Engineer: How does a helical minibinder grip a surface where arginines and a lysine lie among hydrophobic side chains? The target is an HTH merR-type domain-containing protein from Desulfobacterales.

Target sequence: MNKQTYSIGDASKKTGVSLKKLRSWESRYIPEPERIVCGERSYRRYTQDQIYLIIKIKEYQDMGFLLPVAVKKANEDISRQEPKAE

Starting binder: MSLEEQVQKAMEEVEKAEAENLREWMKVMQKALEKVSPLAALEAFKYLANQFMKAVDEEYKDDEIKQEYADLVEDLFGKVYDRVKENQ

Co-folded model of the target and the binder:
């Protein structure tokens, strides 16, 4: 219970990344979010860590980096900040 | 009002609105779900989301357009789910 999760709409608002981009980035540039089954459908839930990654990717894109490079840089930033950094 | 009665009331409110298009329908769904308890909203959502997406699938053949409406449903789920979690 100690981590808040977010819908894809909330993730889009928090990151400034469109819903379409979030879907296109899934699995290729960002990890697949957890999905909650409800009725006949399932629904994405993003963690705060995933939101942070998406924010960093967008920040590097806004600086002018191409997406693959932005993703690499964003992941490097997160590796430096992880509690179990070696 | 019982959980079942609240679910039925939300379903009836959406049906009575006779929305003229899918975006109006989505707004009516959200308003109806906000008027009932979190658990009733989650239960009613199961039926309303299925009905909505069936209508989307009947209206459109373009998968990208269908996905845009599915994204709206997913956003509505997020709001309903968050209410349930906040009340636990």

Analyst: It has to accommodate both kinds of chemistry. The binder's third and fourth helices face target strands bearing Ile36, Cys38, Tyr43, Arg44 and Arg45, and a helix bearing Leu19, Lys20 and Arg23. All structures and outcomes here come from prediction, with no binding measured.

Engineer: The first trial combines Leu42Arg and Lys46Asp in the binder. Both original residues rest against target Cys38, and Lys46 also meets Gly39. What happens?

Analyst: The pair is disfavored by the calculation, and no reliable complex emerges. Losing nonpolar contact around Cys38 may be responsible, but neither replacement can be singled out.

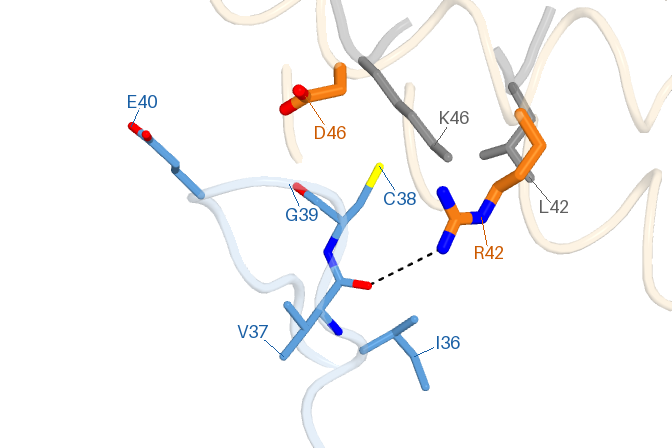
Leu42Arg and Lys46Asp near target Cys38 and Gly39, with old side chains gray, new ones orange and target residues blue. Dashes in these pictures mark polar contacts in a single prediction; the text goes by what most predictions agree on, which may be fewer bonds.

Engineer: What about Phe77His? The binder's phenylalanine lies against target Ile36, Cys38 and Tyr43.

Analyst: That gives a better predicted binder, which becomes the best design so far. Histidine keeps Cys38 and Tyr43 but lets go of Ile36. A smaller, more polar ring may suit this spot, though the contacts alone don't explain the gain.

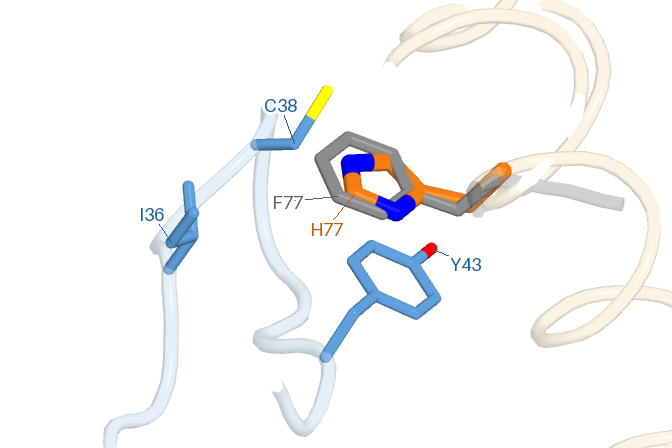
Phe77His with target Ile36, Cys38 and Tyr43.

Engineer: With His77 carried forward, next is Tyr81Asp. The tyrosine covers target Ile36 and Arg45.

Analyst: It is expected to reduce affinity greatly. Aspartate forms a salt bridge with Arg45 but loses Ile36, and binder Lys85 now sits near that arginine's like charge. An exposed ion pair probably cannot repay the loss of a broad aromatic surface.

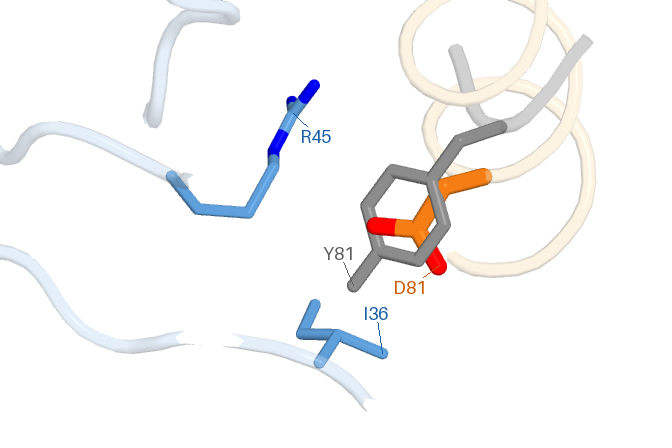
Tyr81Asp beside target Ile36 and Arg45.

Engineer: Take Met11Lys with Asp75Ile. Binder Met11 has no lasting target contact, and Asp75 at this stage only grazes target Gly9.

Analyst: The calculation strongly favors the pair, and both join His77 in the best design so far. Ile75 settles against target Leu19, while Lys11 makes no consistent contact. Trading a poorly engaged charge for hydrophobic contact is a plausible cause, although neither replacement is tested alone.

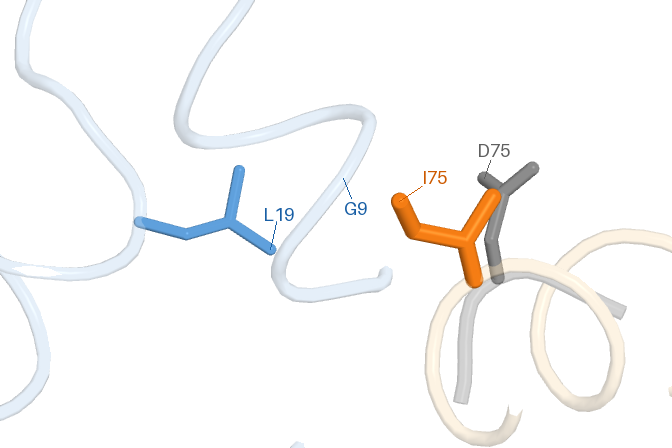
Asp75Ile with target Gly9 and Leu19.

Engineer: And Asn50Asp, where the binder's asparagine just brushes target Glu40?

Analyst: Predicted affinity is about the same, so it is not kept. Aspartate presses against Glu40 and hydrogen bonds to its backbone, but this brings two negative charges together, and binder Leu42 loses Cys38. The gains and costs may cancel.

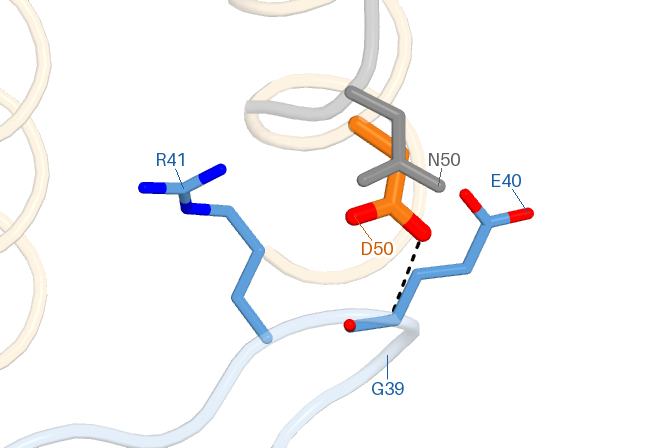
Asn50Asp near target Gly39, Glu40 and Arg41.

Engineer: How does Tyr69Ser fare? That binder tyrosine has no persistent contact with the target.

Analyst: The calculation is essentially indifferent, and Tyr69 stays. Serine has no steady partner either, which probably explains the tolerance. Binder His77 picks up target Ile36, without evident benefit.

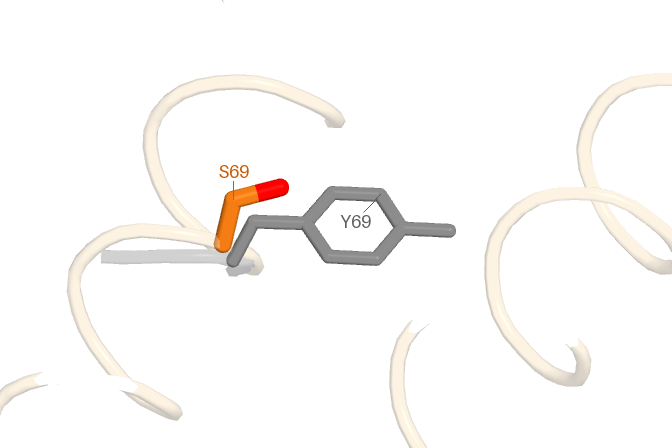
Tyr69Ser, with no target residue close enough to draw.

Engineer: Glu18Lys reverses a charge in a binder loop, where the glutamate holds nothing on the target.

Analyst: It is neither a better nor a poorer predicted binder, and is set aside. The lysine also stays clear of the target, so its charge presumably matters little.

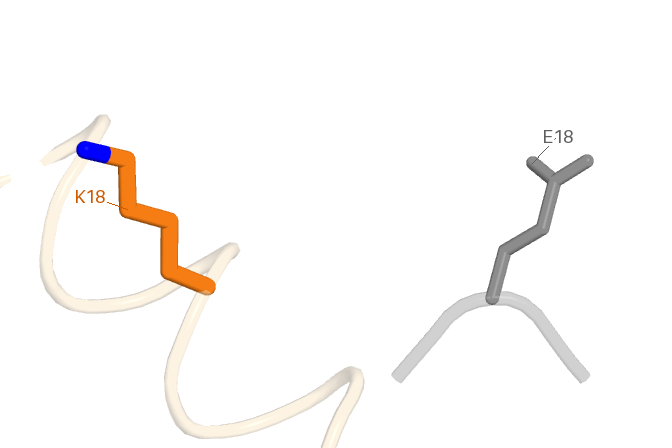
Glu18Lys, with the old binder laid onto the new pose and no target residue near enough to draw.

Engineer: Suppose Asn50Asp comes with Val73Leu. Binder Asn50 skims target Glu40, and Val73 sits against Tyr43.

Analyst: Together they are expected to reduce affinity. Asp50 behaves as before, again with Leu42 leaving Cys38, while Leu73 only glances off target Arg41 and Tyr43. Since Asn50Asp alone is neutral, the leucine is the likely cause. Compact valine seems to fit the tyrosine better.

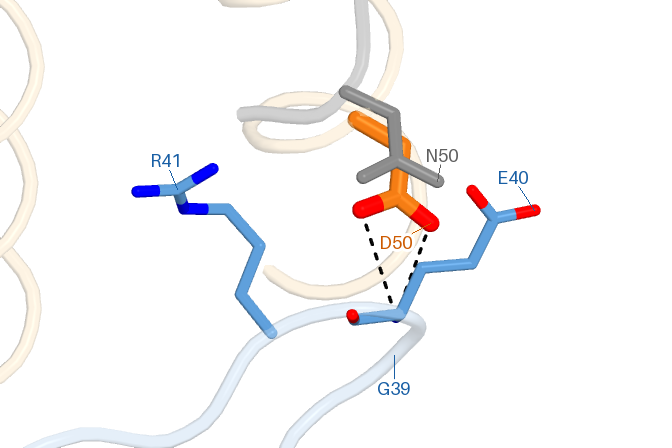
Asn50Asp, from the pairing with Val73Leu, beside target Gly39, Glu40 and Arg41.

Engineer: What does Phe45Arg do? This binder ring contacts target Cys38 and Tyr43.

Analyst: It makes a far poorer predicted binder, with no dependable docking arrangement. The likely trouble is a charge placed in a nonpolar patch, where it would have to shed water.

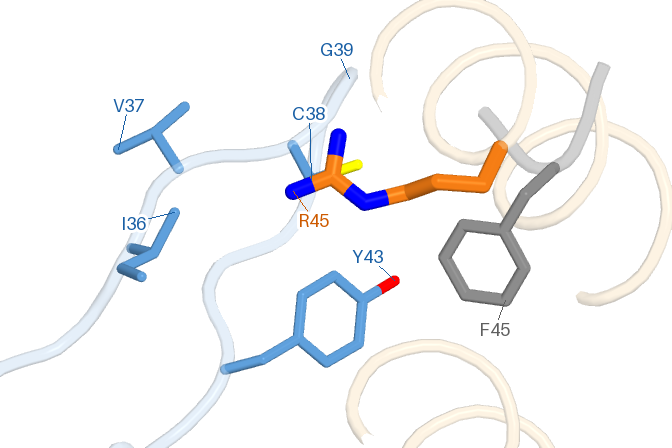
Phe45Arg laid onto the earlier design's pose, near target Ile36, Cys38 and Tyr43.

Engineer: And Phe45Val, replacing that same ring against Cys38 and Tyr43?

Analyst: That is disfavored by the calculation, though less severely. Valine scarcely reaches Cys38 and misses Tyr43, and binder Leu42 loses Cys38 too. Taken with the arginine result, this suggests the position needs bulk as well as nonpolar character.

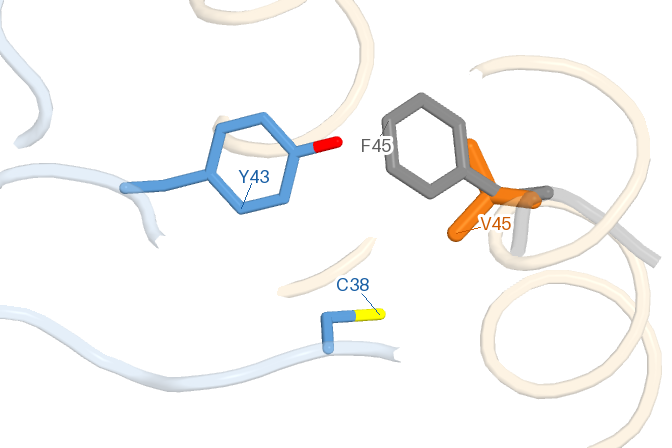
Phe45Val with target Cys38 and Tyr43.

Engineer: Now Asn50Asp with Lys85Leu. Binder Asn50 lightly touches target Glu40, and Lys85 has no regular partner.

Analyst: Little change in affinity is expected, and neither is retained. Asp50 repeats its backbone hydrogen bond and charge conflict, and Leu42 again loses Cys38. Leu85 makes only a faint contact with target Arg45, probably too little to matter.

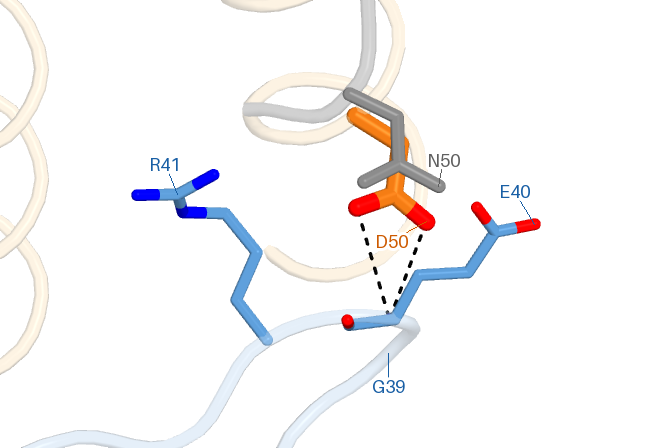
Asn50Asp, from the pairing with Lys85Leu, near target Gly39, Glu40 and Arg41.

Engineer: What about Ala19Gly with Asn50Asp? The alanine is in a binder loop with no sustained target contact, and Asn50 is at the fringe of target Glu40.

Analyst: The calculation shows no real preference, so the best design so far stands. Gly19 remains unengaged, and Asp50 makes the same apparent trade at Glu40, with the same loss at Leu42. Any added loop flexibility seems to count for little.

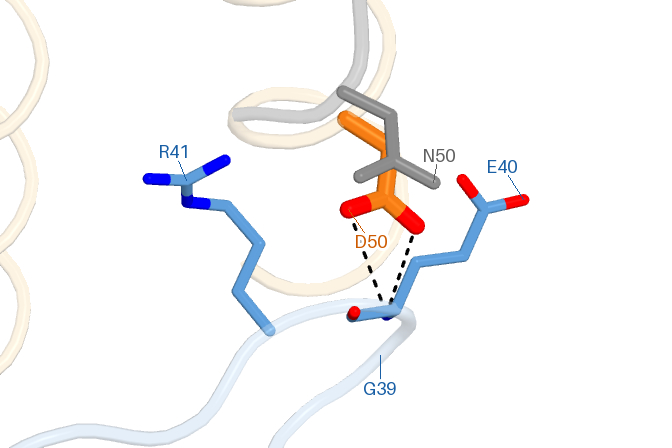
Asn50Asp, from the pairing with Ala19Gly, alongside target Gly39, Glu40 and Arg41.

Engineer: Consider Leu42Arg with Glu74Ala. Binder Leu42 meets target Cys38. Glu74 lies against Ile8, Tyr43 and Arg44, making both a salt bridge and a backbone hydrogen bond with Arg44.

Analyst: This is a poorer predicted binder. Arg42 hardly reaches Cys38, and Ala74 keeps only Tyr43, giving up Ile8 and both polar links. Either loss could contribute, and this trial cannot divide the blame.

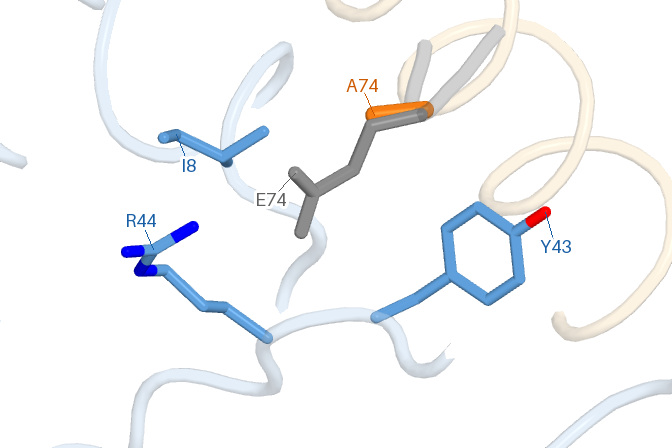
Glu74Ala with target Ile8, Tyr43 and Arg44.

Engineer: How about Ala49Val and Ala70Pro? Those binder alanines make marginal contact with target Tyr43 and Arg41, respectively.

Analyst: A large reduction in affinity is expected. Val49 only brushes Arg41 and Tyr43, Pro70 only brushes Arg41, and binder Gln67 loses target Arg23. Proline lacks the amide hydrogen a helix needs and may distort the fourth helix, but crowding by valine could also contribute.

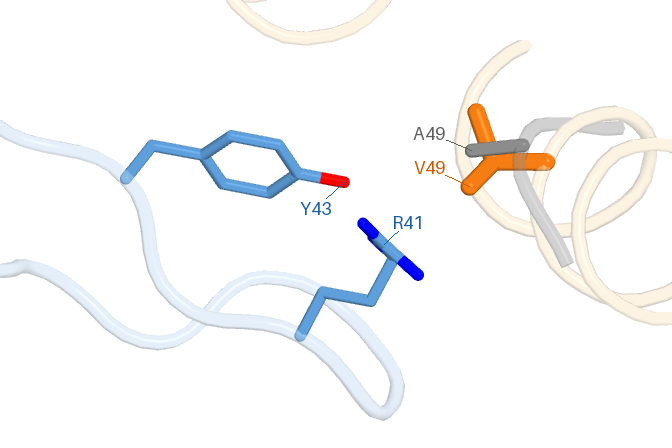
Ala49Val near target Arg41 and Tyr43.

Engineer: Then Glu64Lys with Glu74Tyr. Binder Glu64 forms salt bridges with target Lys20 and Arg23, while Glu74 holds Arg44 and touches Ile8 and Tyr43.

Analyst: They are strongly disfavored by the calculation, which finds no trustworthy bound arrangement. Lysine would face positive charges, and tyrosine cannot supply a salt bridge. Both are plausible causes, since acids are removed opposite two separate basic patches.

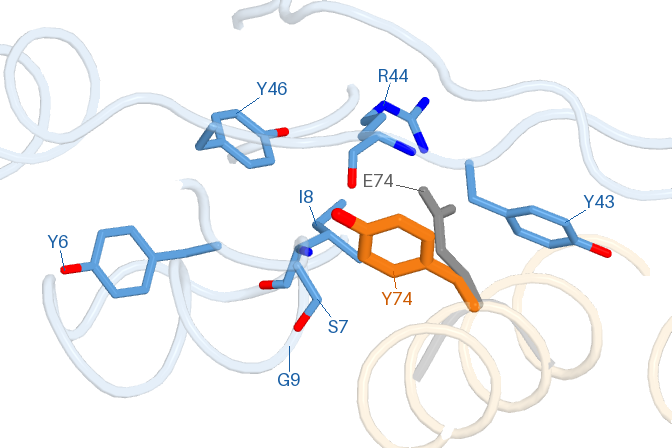
Glu74Tyr laid onto the earlier design's pose, near target Ile8, Tyr43 and Arg44.

Engineer: What does Glu74Arg do alone, in place of that glutamate against target Ile8, Tyr43 and Arg44?

Analyst: Predicted binding is far poorer, and the complex cannot be placed with confidence. This isolates position 74. Arginine probably repels Arg44, and it cannot accept the backbone hydrogen bond as a carboxylate can.

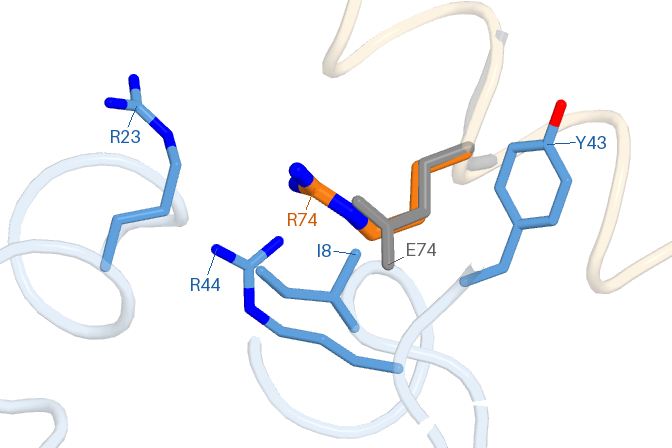
Glu74Arg laid onto the earlier design's pose, with target Ile8, Arg23, Tyr43 and Arg44.

Engineer: And Gln67Glu with Glu74Asp? Binder Gln67 leans on target Arg23, and Glu74 has its contacts with Ile8, Tyr43 and Arg44.

Analyst: The combination is expected to reduce affinity sharply. Glu67 gains a salt bridge with Arg23. Asp74 keeps Tyr43 and pairs with target Arg41, but loses Ile8 and Arg44. Being one carbon shorter, it may be unable to reach Arg44, although Gln67Glu could share responsibility. New salt bridges evidently do not guarantee a better prediction.

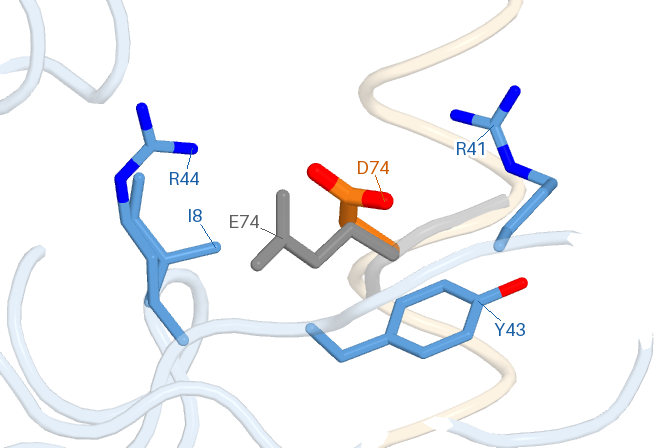
Glu74Asp among target Ile8, Arg41, Tyr43 and Arg44.

Engineer: Which design comes out best overall?

Analyst: The one carrying Met11Lys, Asp75Ile and Phe77His. It is a far better predicted binder than the start, with a confidently modelled interface.

Final binder: MSLEEQVQKAKEEVEKAEAENLREWMKVMQKALEKVSPLAALEAFKYLANQFMKAVDEEYKDDEIKQEYADLVEILHGKVYDRVKENQ

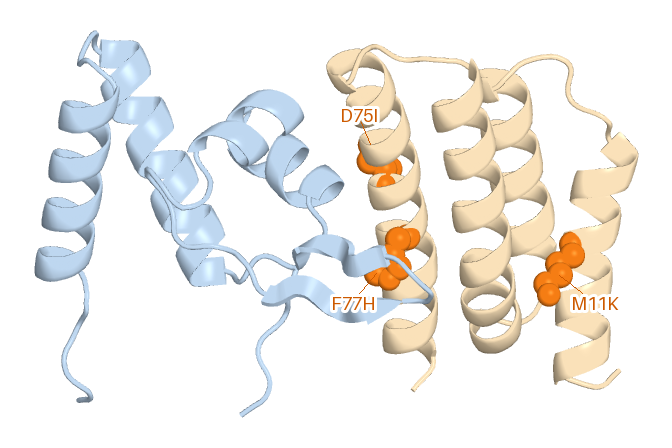
The final complex, with the target pale blue, the binder pale orange and side chains that differ from the start as orange spheres.

Engineer: So what does this target want from a binder?

Analyst: The predictions favor close nonpolar and ring contacts along its strands: a large hydrophobic residue like binder Phe45 and a histidine at 77 against target Cys38 and Tyr43, compact Val73 on Tyr43, and aromatic Tyr81 over Ile36 and Arg45. The best design also keeps Leu42 and Lys46 by Cys38, and places Ile75 on target Leu19, though the evidence for these comes from paired replacements.

They also favor well-placed acids, particularly binder Glu74, which reaches both the side chain and backbone of target Arg44. Binder Glu64 faces target Lys20 and Arg23, while Asp71 and Asp82, both untested, pair with Arg23 and Arg45.

What they suggest avoiding is positive charge at binder position 45 or 74, a small side chain at 45, an aspartate in place of the ring at 81, and probably leucine at 73, a shorter acid at 74 or proline within the fourth helix.